Shaping an antibody against a heavy-metal-associated domain

An isoleucine near the end of a helix is the landmark of this site on a bacterial heavy-metal-associated domain-containing protein. The binder is an antibody Fv, numbered sequentially along each chain. All structures and effects described here are computed by a prediction model, not measured, and may not reflect real binding.

Target: MTVDIKSKSIMCSGCAQTITKALMGVIGVKSVSVDVPKKTVTVDFDERTTSELVLRTVMIGAGYPPDA

Starting binder: VH: QVQLVQSGAEVKKPGASVKVSCKASGYTFTDHFMHWVRQAPGQGLEWMGTIYPKLDYKNYAQKFQGRVSMTRDTSTSTVYMELSSLRYEDTAVYYCARGIELYIGPGYPGFPSGFDYWGQGTLVTVSS VL: QSVLTQPASVSGSPGQSITISCTGTSSDVGRHNYFSWYQQHPGKAPKLMIYEDSKRPSGVSSRFSGSKSGNTASLTISGLQAEDEADYYCFSILSLSKQVFGGGTKLTVL

In silico complex, binder last:
């Protein structure tokens, strides 16, 4: 399953690296890509193992809260 | 011992604002979401919103968006809930409640899944 | 209308078992959602009885058990006692901005 999560806090490639590291640590996440100009995180994950709510919560903890 | 101690009862007129405090102790204040839940007389529980104190990150129920403000003071381990433009139907007991966080990894707030500790409640009466 | 539907009331006799249901009415409820259950006596704050569908916090009697099947969570109380007479609320989180209680169930011990 693939979701796009926007966060206006995404400003640079350092942000992308931090977010990718955090999300790849979640059991069930298969891949993460970050589009810095669009401020968008794309996550491919196993929806039986984790959820978009968990992914959004991890982004908050990493310092990059999703847009409402 | 986790403890949440709320400010005392308030009587307000319609159109006024009220600010309720919730002082936390016995745990690392910044590691848990804090939630506000209200209960009108004879009614059920209603979730109002949450704050994550480490980041000052907030989410409010849509019903209260524009009227509620949640803030915190990490130096006193205290959260505040302010409700403005009070109406008679805002008469309720207001609770703060600490979030249970499903563990997802070191340094993360976890996944919110419920409320393990509650304040004693604060009665707010809106009366003319 | 709550997104989580509970019966308005249930009753049982001392020593019997009862079950309180909580059914999600949104297509998203119960797929990825954890349920928790709260007991509330008159004039008191709610008390957590079950979290993560079936886990009991420390200090909660093993007479209380929780389960989930599809979009329905269930709280079962075995060996009913008079002190179990209270209101019971289920709770689930749909998103960080949408967290919901059921309408509550009044348990009467006859």
């Amino acid at each position: 399953m693939t979701v796009d999560i926007k966060s206006k806090s995404i400003m640079c490639s350092g942000c992308a690296q931090t977010i990718t590291k955090a999300l790849m640590g979640v059991i069930g996440v298969k891949s993460v890509s970050v589009d810095v100009p669009k401020k968008t995180v794309t996550v491919d994950f196993d929806e039986r193992t984790t959820s978009e709510l968990v992914l959004r919560t991890v982004m908050i903890g990493a310092g990059y809260p999703p847009d409402a | 011992q986790v403890q949440l101690v709320q400010s005392g009862a308030e009587v307000k007129k319609p159109g006024a604002s009220v600010k309720v405090s919730c002082k936390a102790s016995g745990y690392t204040f910044t590691d848990h979401f804090m939630h506000w839940v209200r209960q009108a007389p004879g009614q059920g529980l209603e979730w109002m919103g949450t704050i994550y104190p480490k980041l000052d990150y907030k989410n409010y129920a849509q019903k209260f968006q524009g009227r509620v403000s949640m803030t915190r003071d990490t130096s006193t381990s205290t959260v505040y809930m302010e409700l403005s433009s009070l109406r008679y139907e805002d008469t309720a007991v207001y609770y703060c409640a600490r979030g249970i966080e499903l563990y997802i990894g070191p340094g993360y707030p976890g996944f919110p899944s419920g409320f393990d500790y509650w304040g004693q409640g604060t009665l707010v009466t809106v009366s003319s | 209308q709550s997104v989580l539907t509970q019966p308005a009331s249930v009753s049982g006799s001392p020593g019997q078992s009862i079950t309180i249901s909580c059914t999600g009415t949104s297509s998203d409820v119960g797929r990825h959602n954890y349920f928790s259950w709260y007991q509330q006596h008159p004039g008191k704050a709610p008390k957590l009885m079950i979290y993560e569908d079936s886990k009991r916090p420390s200090g909660v009697s093993s007479r209380f058990s929780g389960s989930k099947s599809g979009n329905t969570a269930s709280l079962t109380i075995s060996g009913l006692q008079a002190e179990d007479e209270a209101d019971y609320y289920c709770f689930s989180i749909l998103s960080l901005s949408k967290q919901v209680f059921g309408g509550g169930t009044k348990l009467t011990v006859l």

That landmark is target Ile60, initially touched by heavy-chain Tyr52, Leu55 and Tyr57. Each mutant is made from, and compared with, the best design so far.

1. Would binding be better or worse after changing heavy-chain tyrosine 57 to isoleucine and glycine 110 to arginine? Worse, the model predicts. Tyr57 in CDR-H2 rests on target Ile60 and Pro65, while Gly110 in CDR-H3 grazes target Thr57. The mutant has no reliable pose; losing the ring or crowding the loop could be responsible.

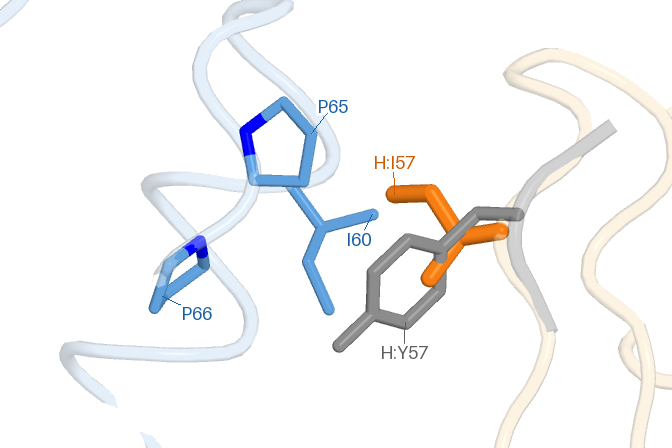
Heavy-chain tyrosine 57 to isoleucine near target Ile60, Pro65 and Pro66, with the old side chain gray, the new orange and the target blue. These views use one predicted model apiece and draw its polar contacts as dashes; the discussion ignores those that don't recur across predictions.

2. What happens when heavy-chain tyrosine 103 goes to isoleucine and serine 113 to aspartate? Predicted binding increases, and both changes are kept. Neither CDR-H3 position steadily touches the target before or after, and light-chain His32 loses target Ser51, so the contacts leave the gain unexplained.

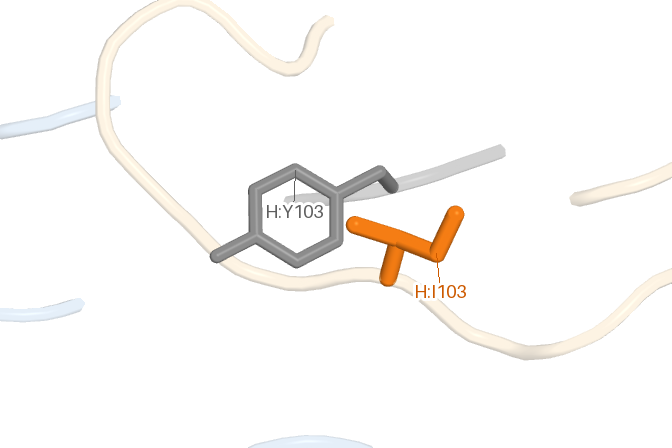
Heavy-chain tyrosine 103 to isoleucine, with no target residue close by.

3. Is it good or bad to change light-chain isoleucine 93 to phenylalanine and leucine 96 to threonine? Very bad for predicted binding. Both original CDR-L3 residues touch target Leu53, and Leu96 also reaches target Ile60. No dependable pose remains, perhaps because the ring is too bulky or threonine too short and polar.

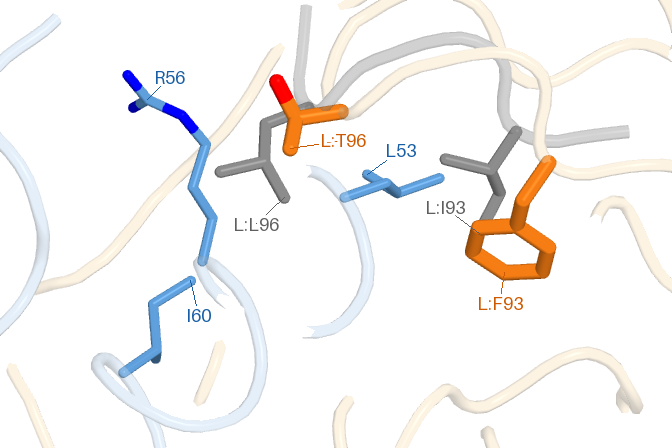
Light-chain isoleucine 93 to phenylalanine and leucine 96 to threonine, near target Leu53, Arg56 and Ile60.

4. Will the target be held less tightly after changing heavy-chain tyrosine 57 to arginine and leucine 102 to glycine? Yes, far less tightly in the model. Tyr57 now covers target Ile60, Pro65 and Pro66 and hydrogen-bonds to the Pro66 backbone; Leu102 in CDR-H3 meets target Thr57, Ile60 and Gly61. With both nonpolar surfaces replaced, the pose becomes uncertain.

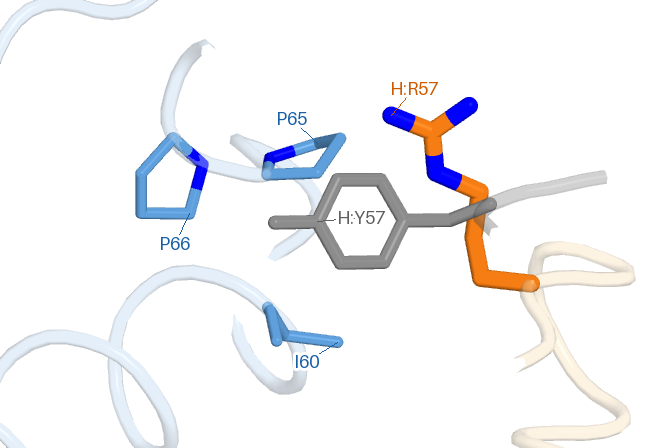
Heavy-chain tyrosine 57 to arginine, beside target Ile60, Pro65 and Pro66.

5. Does changing heavy-chain phenylalanine 111 to tyrosine make binding more or less avid? More avid, as computed, and the change stays. This CDR-H3 ring keeps target Leu53 and trades target Thr57 for Val54, while heavy-chain Tyr57 stops packing against target Pro66. No new hydrogen bond appears, so a better-seated ring is only a possible explanation.

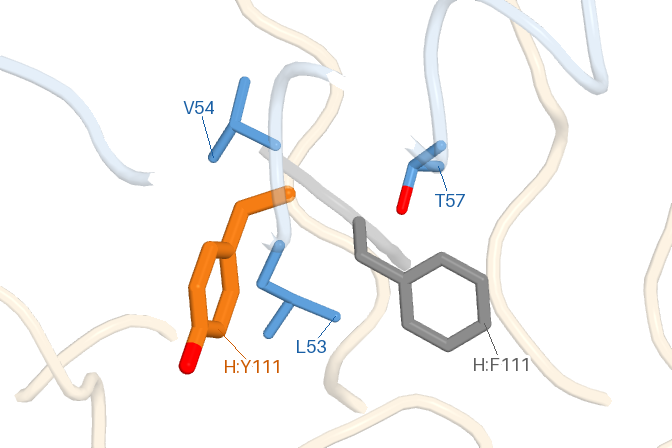
Heavy-chain phenylalanine 111 to tyrosine, beside target Leu53, Val54 and Thr57.

6. Is binding better or worse with heavy-chain phenylalanine 33 to isoleucine and glycine 105 to lysine? Worse, by prediction. Phe33 in CDR-H1 leans on target Ile60 and Gly105 skims target Gly25, but neither replacement makes steady contact. Heavy-chain Leu102 also loses target Ile60 and Gly61, suggesting looser packing around the helix end.

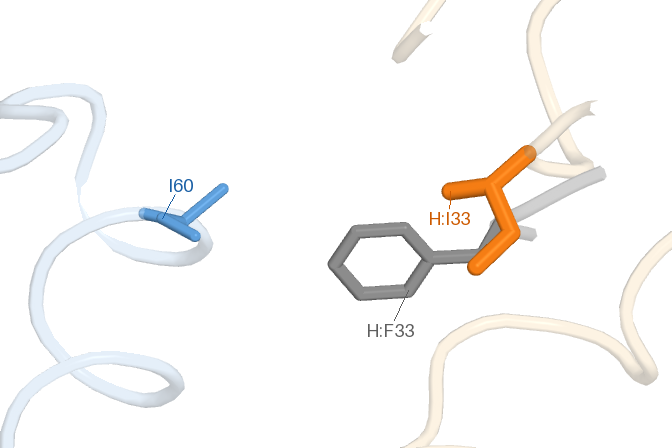
Heavy-chain phenylalanine 33 to isoleucine, near target Ile60.

7. What follows from heavy-chain tyrosine 57 to arginine alone? Predicted binding falls sharply. The ring's contacts with target Ile60 and Pro65 and the hydrogen bond to the target backbone give way to an unreliable pose. A flexible, charged side chain seems a poor substitute on this nonpolar patch.

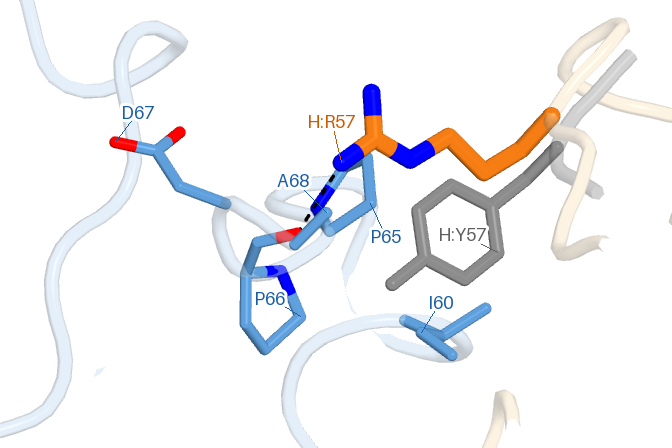
Heavy-chain tyrosine 57 to arginine, near target Ile60, Pro65, Pro66 and Asp67.

8. Is heavy-chain tyrosine 52 to aspartate good or bad? Very bad, according to the model. This CDR-H2 tyrosine lies against target Ile60, and the mutant finds no convincing pose. Aspartate probably covers too little of the isoleucine and puts a charge where nothing balances it.

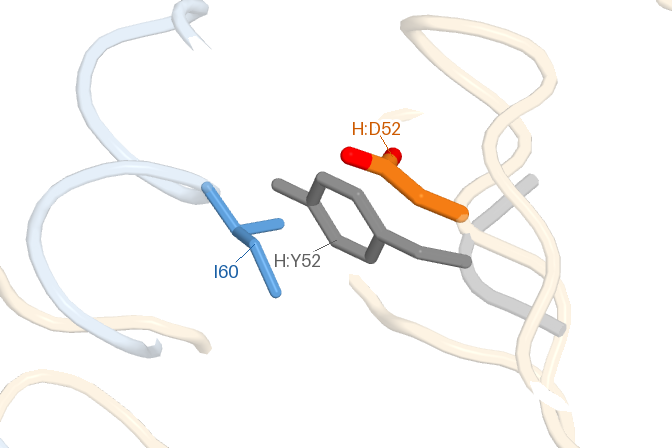
Heavy-chain tyrosine 52 to aspartate, near target Ile60.

9. Does the grip weaken with heavy-chain phenylalanine 33 to tyrosine and isoleucine 104 to methionine? Yes, it is expected to. Tyr33 only brushes target Ile60, and Met104 in CDR-H3 keeps target Val58 and Gly61 but loses Ala22. Heavy-chain Leu55 and Leu102 also leave target Ile60, which may outweigh new contacts made by heavy-chain Tyr57 and light-chain His32.

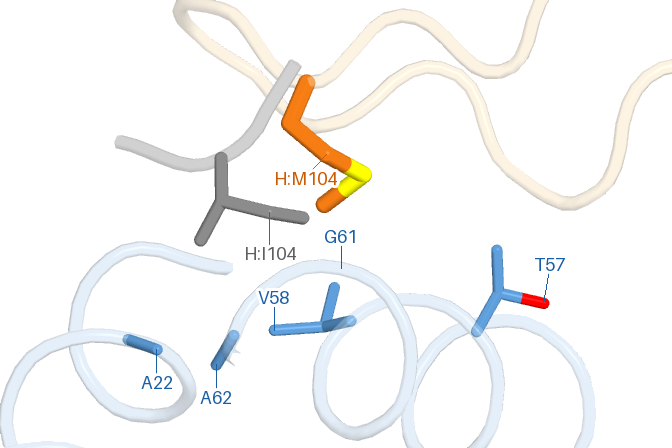
Heavy-chain isoleucine 104 to methionine, near target Ala22, Val58 and Gly61.

10. Is binding more or less avid with heavy-chain isoleucine 104 to valine and light-chain isoleucine 93 to proline? Far more avid in the prediction, and both carry forward. Val104 gives up target Ala22 and Val58 and merely grazes Gly61, while Pro93 just brushes target Leu53. Elsewhere, heavy-chain Tyr57 regains packing on target Pro66, light-chain His32 hydrogen-bonds to the target Arg48 backbone, and light-chain Leu96 reaches target Arg56. Smaller residues may let their neighbours settle closer, though neither change is tested alone.

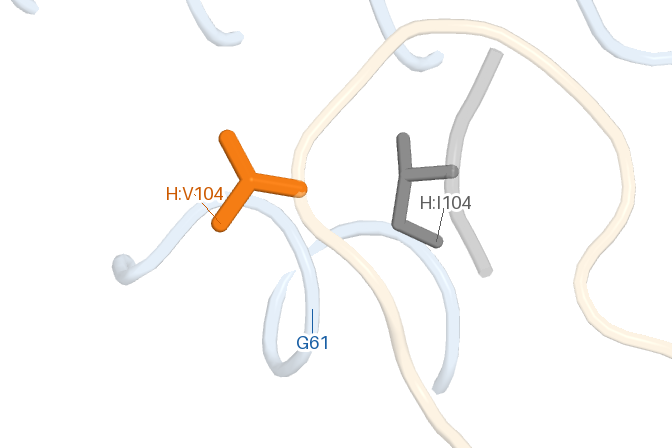
Heavy-chain isoleucine 104 to valine, near target Gly61.

11. Would heavy-chain proline 112 to alanine with light-chain proline 93 to leucine bind better or worse? Much worse, the model suggests. The prolines make only glancing contact with target Thr57 and Leu53, respectively, yet the mutant lacks a trustworthy pose. Either may matter by holding its loop in shape.

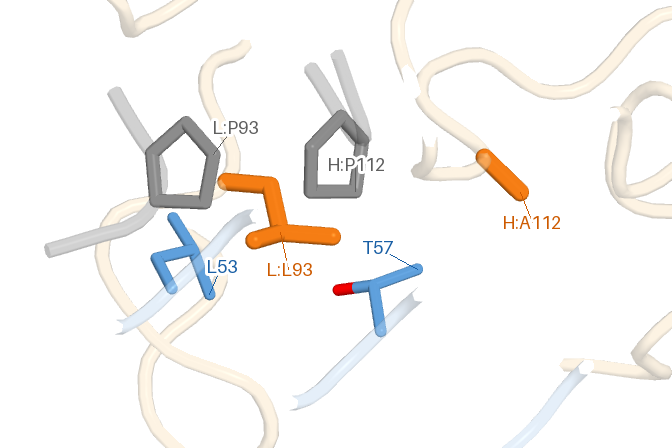
Heavy-chain proline 112 to alanine and light-chain proline 93 to leucine, near target Leu53 and Thr57.

12. What does heavy-chain phenylalanine 33 to glycine do? Computed binding drops steeply. The ring against target Ile60 is gone, and the pose becomes doubtful. Glycine likely leaves a gap, consistent with the weakened contact of isoleucine and tyrosine here.

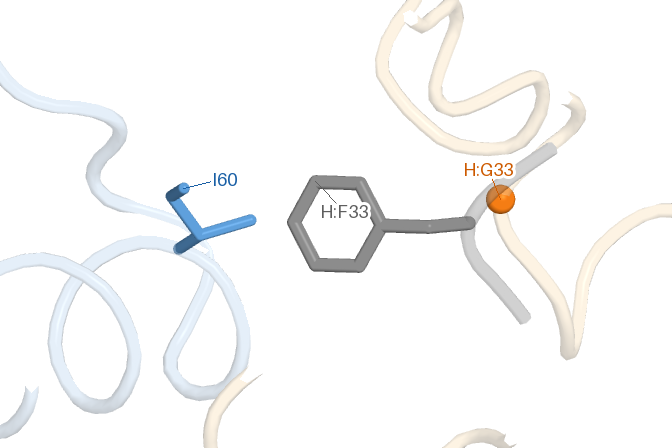
Heavy-chain phenylalanine 33 to glycine, near target Ile60.

13. Is it good or bad to change heavy-chain tyrosine 108 to lysine and light-chain serine 95 to glycine? Good for predicted binding, and both are retained. Tyr108 in CDR-H3 has no steady contact, whereas Lys108 lies against target Ile27, presumably through its carbon chain. Light-chain position 95 grazes target Leu53 either way. Heavy-chain Gly107 gains a backbone-to-backbone hydrogen bond with target Ile27, and heavy-chain Val104 meets target Thr57 and Val58, suggesting a better-seated loop.

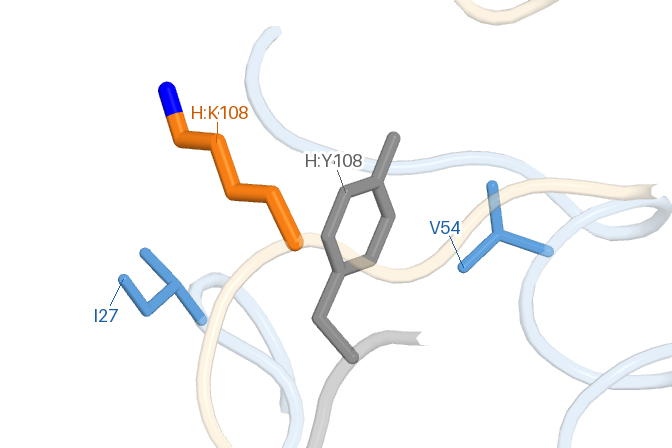
Heavy-chain tyrosine 108 to lysine, near target Ile27 and Val54.

14. Will binding be less tight with heavy-chain phenylalanine 33 to glycine and tyrosine 57 to phenylalanine? Yes, far less tight by prediction. Both original rings touch target Ile60, and Phe57 lacks the hydroxyl that presumably bonds to the target Pro66 backbone. No reliable pose emerges, but Gly33 alone already has that effect, so the hydroxyl's worth remains unknown.

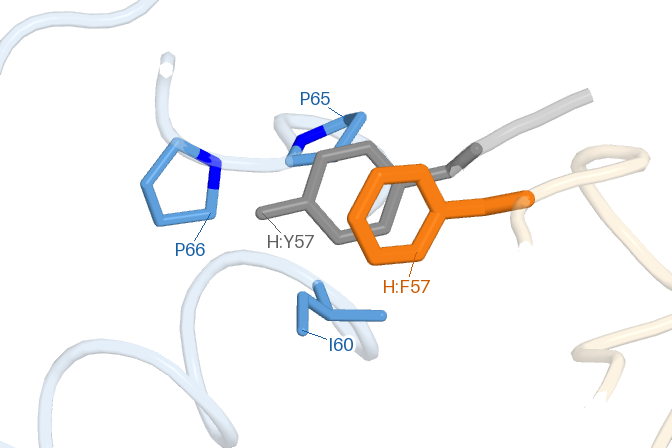
Heavy-chain tyrosine 57 to phenylalanine, beside target Ile60, Pro65 and Pro66.

15. Does heavy-chain leucine 102 to methionine bind more or less avidly? Less avidly, as modelled. Methionine keeps target Ile60 but loses Gly61. Branched leucine seems to fit the helix end better than an unbranched, flexible chain.

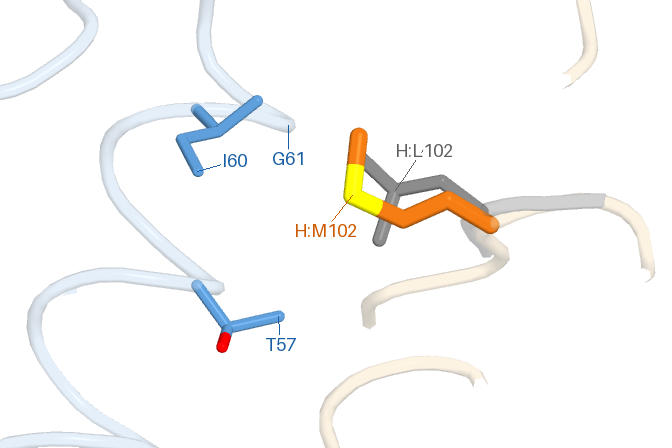
Heavy-chain leucine 102 to methionine, near target Thr57, Ile60 and Gly61.

16. Is binding better or worse after heavy-chain leucine 55 to arginine and light-chain leucine 94 to valine? Far worse, the model predicts. Leu55 in CDR-H2 spans target Ile60, Gly63 and Pro65, while Leu94 only skims target Leu53. The mutant has no dependable pose; a charge on that nonpolar patch is the likelier cause, though the changes are not separated.

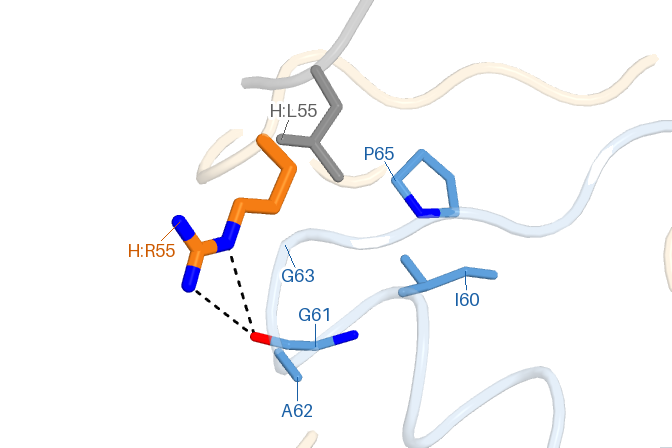
Heavy-chain leucine 55 to arginine, near target Ile60, Gly63 and Pro65.

The best design overall is mutant 13, confidently posed and predicted to bind far better than the start. It carries heavy-chain Ile103, Val104, Lys108, Tyr111 and Asp113, with light-chain Pro93 and Gly95.

Final binder: VH: QVQLVQSGAEVKKPGASVKVSCKASGYTFTDHFMHWVRQAPGQGLEWMGTIYPKLDYKNYAQKFQGRVSMTRDTSTSTVYMELSSLRYEDTAVYYCARGIELIVGPGKPGYPDGFDYWGQGTLVTVSS VL: QSVLTQPASVSGSPGQSITISCTGTSSDVGRHNYFSWYQQHPGKAPKLMIYEDSKRPSGVSSRFSGSKSGNTASLTISGLQAEDEADYYCFSPLGLSKQVFGGGTKLTVL

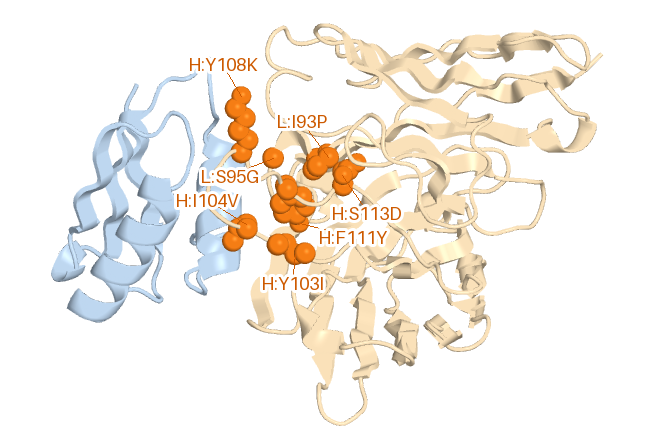
The final complex, with the target pale blue, the binder pale orange and side chains that differ from the start as orange spheres.

What does this target want? The predictions favor aromatic and leucine side chains around target Ile60: heavy-chain Phe33, Tyr52, Leu55, Tyr57 and Leu102, with Tyr57 also bonding to the target Pro66 backbone. At target Leu53 they favor heavy-chain Tyr111 and light-chain Leu96, with a compact light-chain Pro93 nearby. Heavy-chain Val104 and Pro109 cover target Val58, and heavy-chain Lys108 lies along target Ile27. Hydrogen bonds run to the target backbone, from heavy-chain Gly107 to Gly25 and Ile27, and from light-chain His32 to Glu47 and Thr50.

The predictions argue against adding charge, removing rings or swapping leucine for methionine around target Ile60. Less certainly, since these changes come in pairs, they discourage bulk at light-chain position 93 and a longer side chain at heavy-chain position 104.